Engineer: What is the target?

Analyst: An NlpC/P60 domain-containing protein from the Bacteroidota/Chlorobiota group.

Engineer: Its sequence is: MYLGIDFAFLFFMQIRRLWIKFLTLTMFATALIGCRSVVFFSSKETSSYEFRSGFDRSALDERRRLLIEEAESWIGVPYCYGGTTNCFDCSGFTKKVYERIGIVLPRTAEEQSKLGKFVDLNRIEAGDLIFYGKGKRVTHVAIYAGNGMIIHSATSRGVVRDRFDIMSSNLLFAKKLIE

Our starting 67-residue minibinder is: DEEIDEFLDLLDEGGIPFSDPSIQRILVAMEDDEEEGKRAVREYLEENGDKLSESLVRFLRRVIARQ

Structure prediction before any mutation:
Amino acid sequence: MYLGIDFAFLFFMQIRRLWIKFLTLTMFATALIGCRSVVFFSSKETSSYEFRSGFDRSALDERRRLLIEEAESWIGVPYCYGGTTNCFDCSGFTKKVYERIGIVLPRTAEEQSKLGKFVDLNRIEAGDLIFYGKGKRVTHVAIYAGNGMIIHSATSRGVVRDRFDIMSSNLLFAKKLIE
Amino acid sequence: DEEIDEFLDLLDEGGIPFSDPSIQRILVAMEDDEEEGKRAVREYLEENGDKLSESLVRFLRRVIARQ
Repeated sequence: MYLGIDFAFLFFMQIRRLWIKFLTLTMFATALIGCRSVVFFSSKETSSYEFRSGFDRSALDERRRLLIEEAESWIGVPYCYGGTTNCFDCSGFTKKVYERIGIVLPRTAEEQSKLGKFVDLNRIEAGDLIFYGKGKRVTHVAIYAGNGMIIHSATSRGVVRDRFDIMSSNLLFAKKLIE
Repeated sequence: DEEIDEFLDLLDEGGIPFSDPSIQRILVAMEDDEEEGKRAVREYLEENGDKLSESLVRFLRRVIARQ
């Protein structure tokens, strides 16, 4: 009787200690992610709200600026599949960049192409996604950077700035996710 | 969504590039404003209808005929 109580008490004490160690480990992991968030949080929010009749264009412009700033910060990073360093395929790059503004993109270019709203290719804005391929087969995605330029992870060059029309024969459509 | 998917299939089958300015205008309008979408489709059919496949023409007329 007395031995059974001692065993159960010791077992409880061990479970609590494991749980405390597990909690401290998760707190440490969130601190590492928080370092990334602190960098994000320290970015200047320069959104200035002007009085408007229910539409805030300056906040949309700020989100687009932050997105392009993030995309530019990755220029020079290699294209990779399954590497252990900071490297990207085309849709992995767009997914990473869109995290900066709190938008979680799906993993593949084809899945990304189904999000957002169509935008006329004459009216694309910085941050809009540009899709390339053949027919409905989406093979590549880029971020429009304004002034006829894109930023994308290219197979042989990694993250680079290119002209929007570099792949014009494969141009499919553009999507707006920042409204 | 399913409607846009069918449209893209019919365009692809017809060899019509999605980047065509008239197609882009239809795609945008179909998502934003039903009446603007119908107007864009009417204009496209008037300019191109004799060169389109029967299935594509039938699809586009169905878009216009919706209340």

Where is the site?

Analyst: On target loop residues Lys117 to Leu121, Gly135, Lys136 and Leu171, plus strand residues Leu172 and Phe173. Numbers above 100 belong to the target, the rest to the binder. All structures and outcomes here are computed, with no measurements behind them. Each candidate is compared with the reference, the best design so far.

Engineer: In helix 2, Leu27 rests on Phe118 and Asp32 grazes Lys117. Do L27I and D32Y disrupt association?

Analyst: Yes, predicted association weakens. Ile27 still meets Phe118, but Tyr32 finds no steady partner, and Ser19 loses its backbone hydrogen bond with Leu172. Removing an acid near a lysine may contribute.

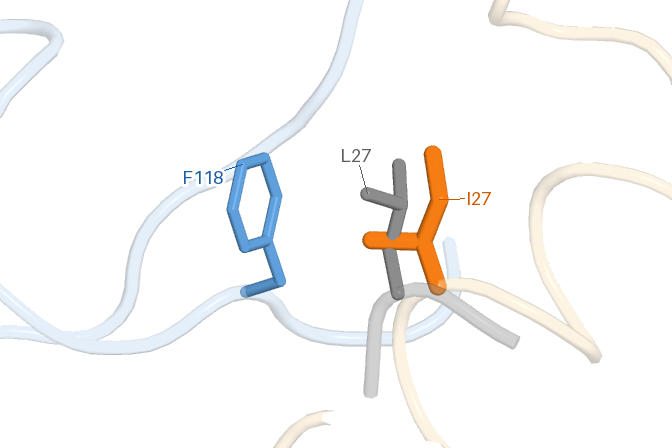
L27I beside target Phe118, with the old side chain gray, the new orange and target residues blue. In every panel, a dashed line is a polar contact in that particular model; a bond that most other predictions lack is treated as absent in the text.

Engineer: Loop residue Phe18 contacts Gly135, Lys136, Leu172 and Phe173, while Gln24 in helix 2 touches Leu121. Would you keep F18L with Q24N?

Analyst: Keep them; modelled binding improves, making this the reference. Leu18 retains every partner but Gly135. Asn24 hydrogen-bonds to the backbone of Val119 and Leu121, and Ser19 adds a bond to Leu171's backbone. The shorter amide probably suits that loop, though neither change is isolated.

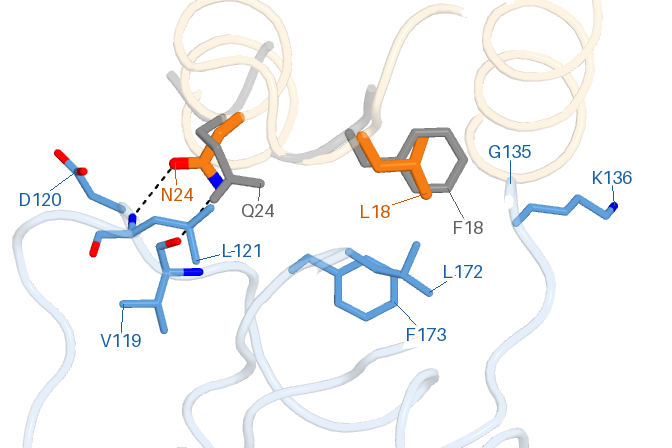
F18L and Q24N with target Val119, Leu121, Lys136, Leu172 and Phe173.

Engineer: Asp12 in helix 1 lies against Gly135. Glu31 in helix 2 touches Lys117 and Phe118, bonding to the latter's backbone. Do D12A and E31D reduce affinity?

Analyst: No, predicted affinity rises, and both join the reference. Ala12 stays on Gly135; Asp31 keeps the hydrogen bond and Lys117 contact. Alanine may spare the cost of partly burying a charge.

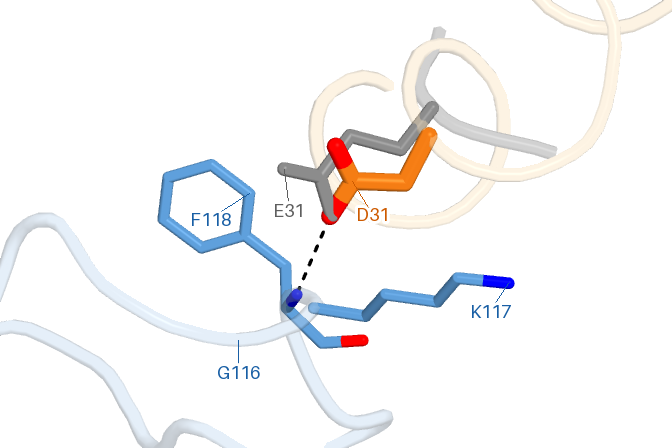
E31D near target Lys117 and Phe118.

Engineer: Ile4, in helix 1, and Leu27 both press on Phe118. Do I4L and L27V disrupt association?

Analyst: Yes, in the model, so the reference stays. Val27 still reaches the ring, but Leu4 only brushes it, and Ala12 leaves Gly135. Looser hydrophobic packing seems to outweigh a salt bridge gained between Asp5 and Lys136.

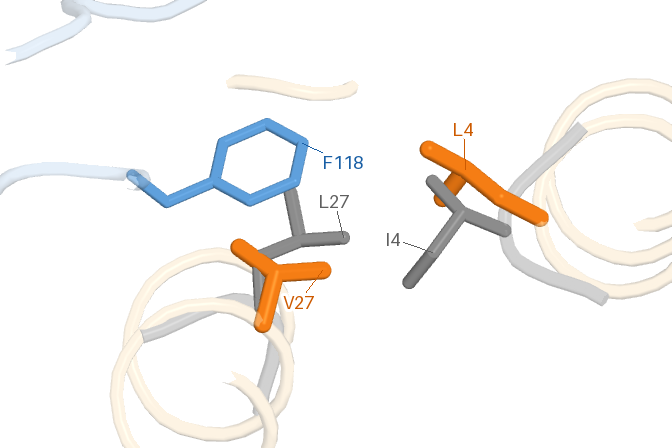
L27V and I4L around target Phe118.

Engineer: Leu8 in helix 1 leans on Lys136, and Leu27 on Phe118. Keep L8E with L27I, or drop them?

Analyst: Drop them; computed binding suffers badly. Both contacts persist, but Glu8 makes no salt bridge. Lysine's long hydrocarbon stem may prefer a nonpolar neighbor, although Ile27 could share the blame.

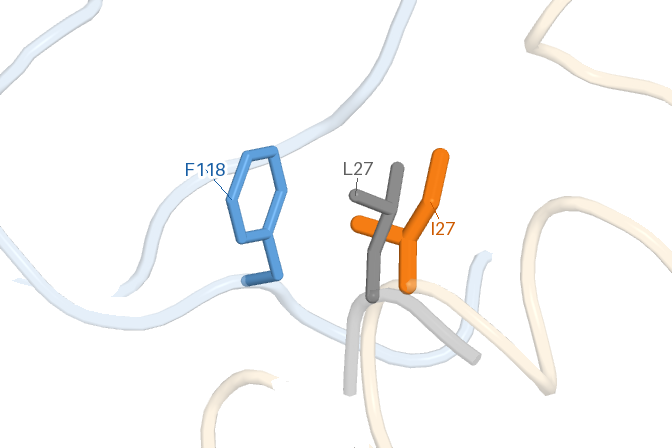
L27I next to target Phe118.

Engineer: Ala12 touches Gly135, and Val28 in helix 2 touches Phe118 and Val119. Do A12I and V28F reduce affinity?

Analyst: Yes, expected affinity falls sharply. Ile12 additionally reaches Lys136, and Phe28 reaches Asp120. The added bulk perhaps crowds a close fit.

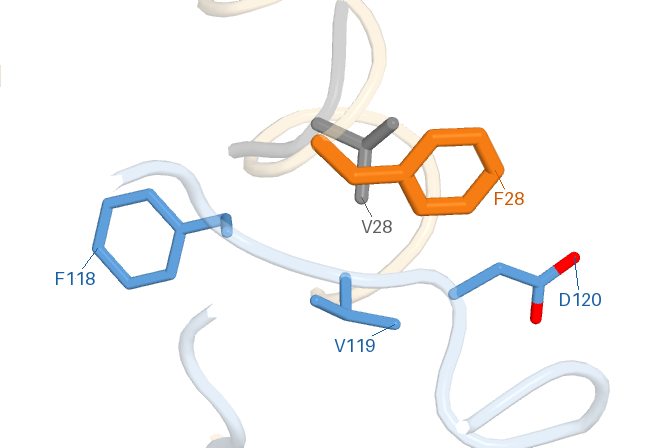
V28F with target Phe118, Val119 and Asp120.

Engineer: Asn24 holds the backbone of Val119 and Leu121. Does N24R disrupt association?

Analyst: Yes, severely, by prediction. No reliable binding arrangement emerges. This lone change suggests that long, charged arginine cannot replace a compact amide that both donates and accepts hydrogen bonds.

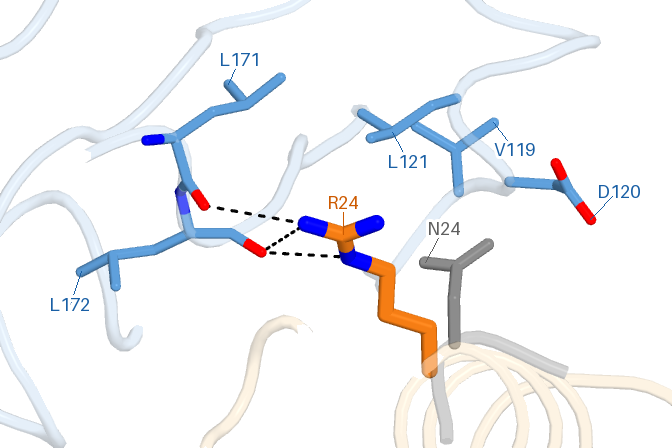
N24R near target Val119, Asp120 and Leu121.

Engineer: Asp9 in helix 1 forms a salt bridge with Lys136, while Val28 meets Phe118 and Val119. Would you keep D9W with V28I?

Analyst: Drop them; modelled binding is much poorer. Trp9 touches Lys136 but cannot pair with its charge, a plausible cost. Ile28 extends to Asp120 and may also fit less well.

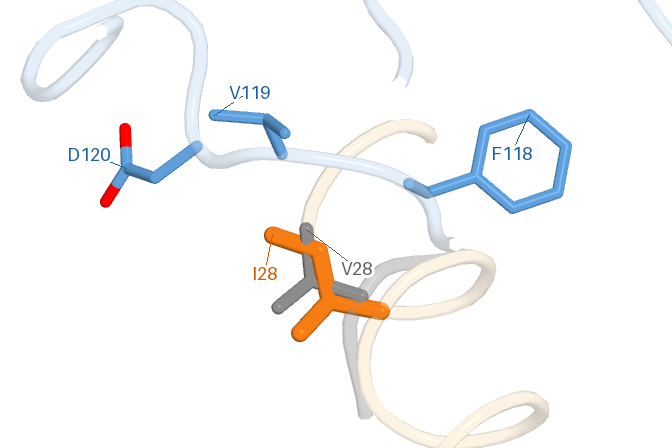
V28I beside target Phe118, Val119 and Asp120.

Engineer: Asp5 in helix 1 only skims Lys136. Does D5G reduce affinity?

Analyst: Yes, predicted affinity drops steeply. Gly5 is just as peripheral, yet contacts shift elsewhere, and Ser19 loses its bonds to Leu171 and Leu172. Glycine may loosen the helix, and a negative charge near Lys136 disappears.

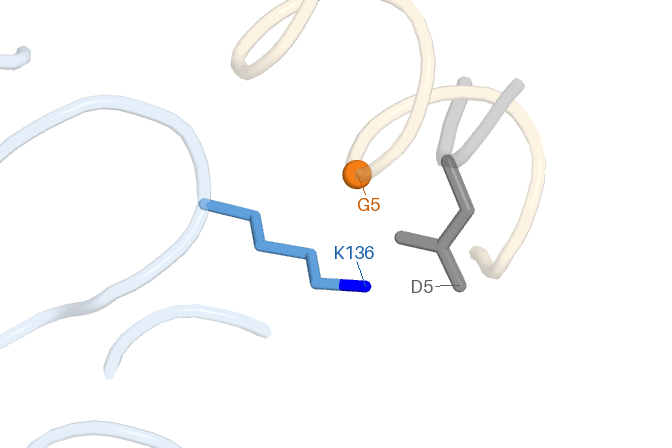
D5G near target Lys136.

Engineer: Leu18 nestles against Lys136, Leu172 and Phe173. Asp31 touches Lys117 and bonds to Phe118's backbone. Do L18Q and D31W disrupt association?

Analyst: Yes, computed association is far weaker. Gln18 bonds to Gly135's backbone but puts a polar group against hydrophobic Leu172 and Phe173. Trp31 has no lasting contact. Either could be costly.

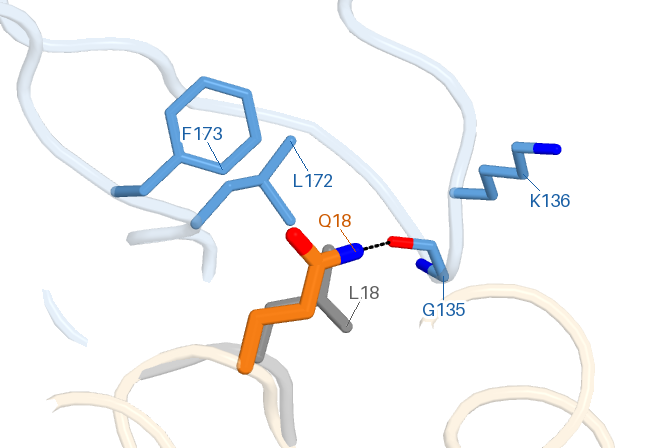
L18Q among target Gly135, Lys136, Leu172 and Phe173.

Engineer: Take Asp5, at the edge of Lys136, and Asp31, by Lys117 and Phe118. Keep D5E with D31Q?

Analyst: Either way; predicted binding hardly shifts, so the reference stands. Glu5 gains a salt bridge with Lys136, and Gln31 preserves the Phe118 backbone bond. That bond may matter more than charge at 31, unless the changes offset each other.

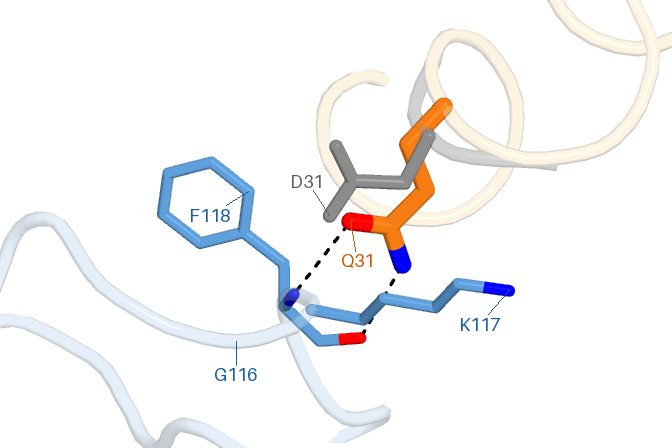
D31Q with target Lys117 and Phe118.

Engineer: Asn24 and Asp31 both bond to the backbone between Phe118 and Leu121. Does restoring the originals, N24Q and D31E, reduce affinity?

Analyst: Yes, expected affinity plunges, and the binder's placement becomes uncertain. Each side chain grows by one carbon, possibly misplacing its polar tip. Both residues were accommodated in the starting design, so the surrounding sequence seems to matter.

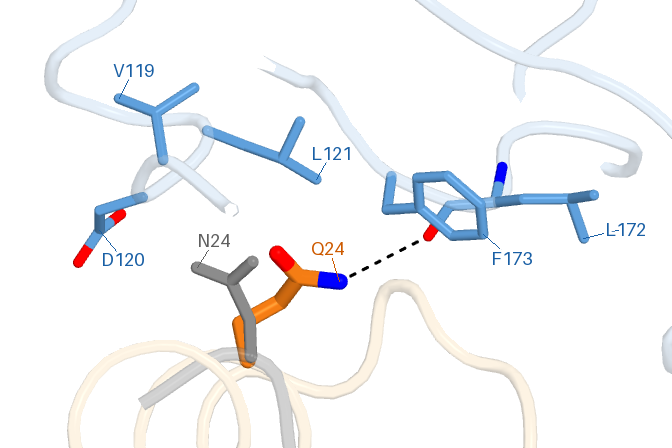
N24Q near target Val119, Asp120 and Leu121.

Engineer: Asp9 pairs with Lys136, and Ala12 rests on Gly135. Do D9G and A12Y disrupt association?

Analyst: Yes, modelled association declines. Tyr12 stays on Gly135, but Gly9 gives up the salt bridge. Ser19's hydrogen bonds and Leu18's contact with Phe173 also vanish, suggesting that the binder's loop shifts.

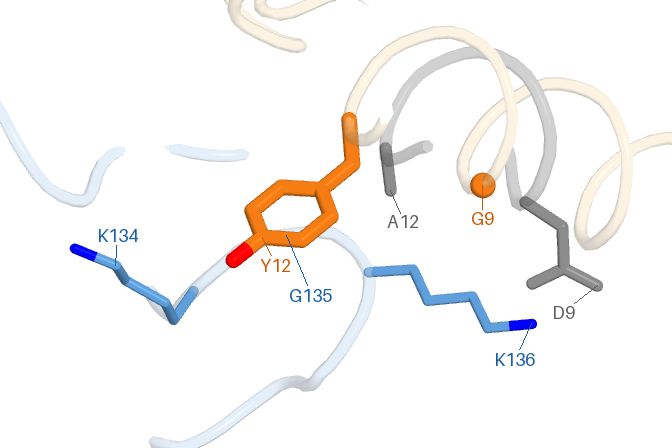
A12Y and D9G by target Lys134, Gly135 and Lys136.

Engineer: Asn24 bonds to Val119 and Leu121, and Val28 sits on Phe118 and Val119. Keep N24Q with V28Y, or drop them?

Analyst: Drop them; predicted binding deteriorates greatly, with no trustworthy docked structure. Both enlarge side chains facing the same target loop, where room is probably limited.

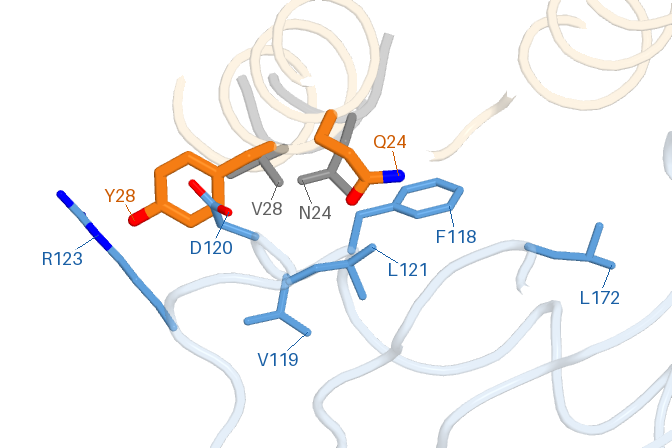
N24Q and V28Y along target Phe118 to Leu121.

Engineer: Gly37 in helix 3 makes no regular contact with the target. Does G37A reduce affinity?

Analyst: No, computed affinity increases, and this becomes the reference. Ala37 also stays off the interface, but Asp32 gains a salt bridge with Lys117. Alanine favors helices more than glycine, so it may steady the fold.

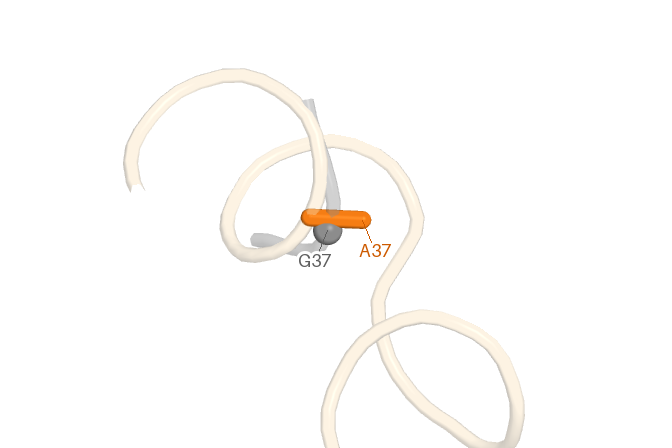
G37A, with the old binder overlaid on the new pose and no target residue close enough to draw.

Engineer: Which design is best overall?

Analyst: That one, carrying D12A, F18L, Q24N, E31D and G37A. It is predicted to bind far better than the start, with a confidently modelled interface.

Its sequence is: DEEIDEFLDLLAEGGIPLSDPSINRILVAMDDDEEEAKRAVREYLEENGDKLSESLVRFLRRVIARQ

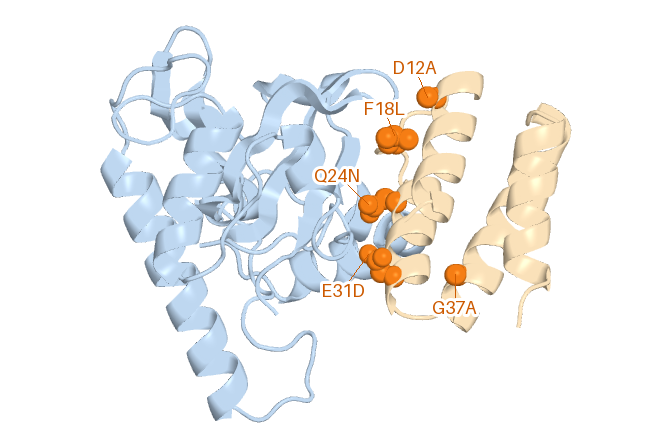
The final complex, target pale blue and binder pale orange, with changed side chains as orange spheres.

Engineer: What does this target want from a binder?

Analyst: The predictions favor hydrophobic Ile4, Leu27 and Val28 around Phe118, Leu8 along Lys136, and Leu18 against Leu172 and Phe173. They favor backbone hydrogen bonds from Ser19, a short amide at 24, and aspartate or perhaps glutamine at 31. Acidic Asp9 and Asp32 pair with Lys136 and Lys117, while alanine suits 12 and 37.

They disfavor glycine in helix 1, longer side chains at 24, bulk at 12, 28 or 31, branching near the backbone at 27, and polar residues at 8 or 18. Most of those lessons come from paired changes; only N24R, D5G and G37A stand alone.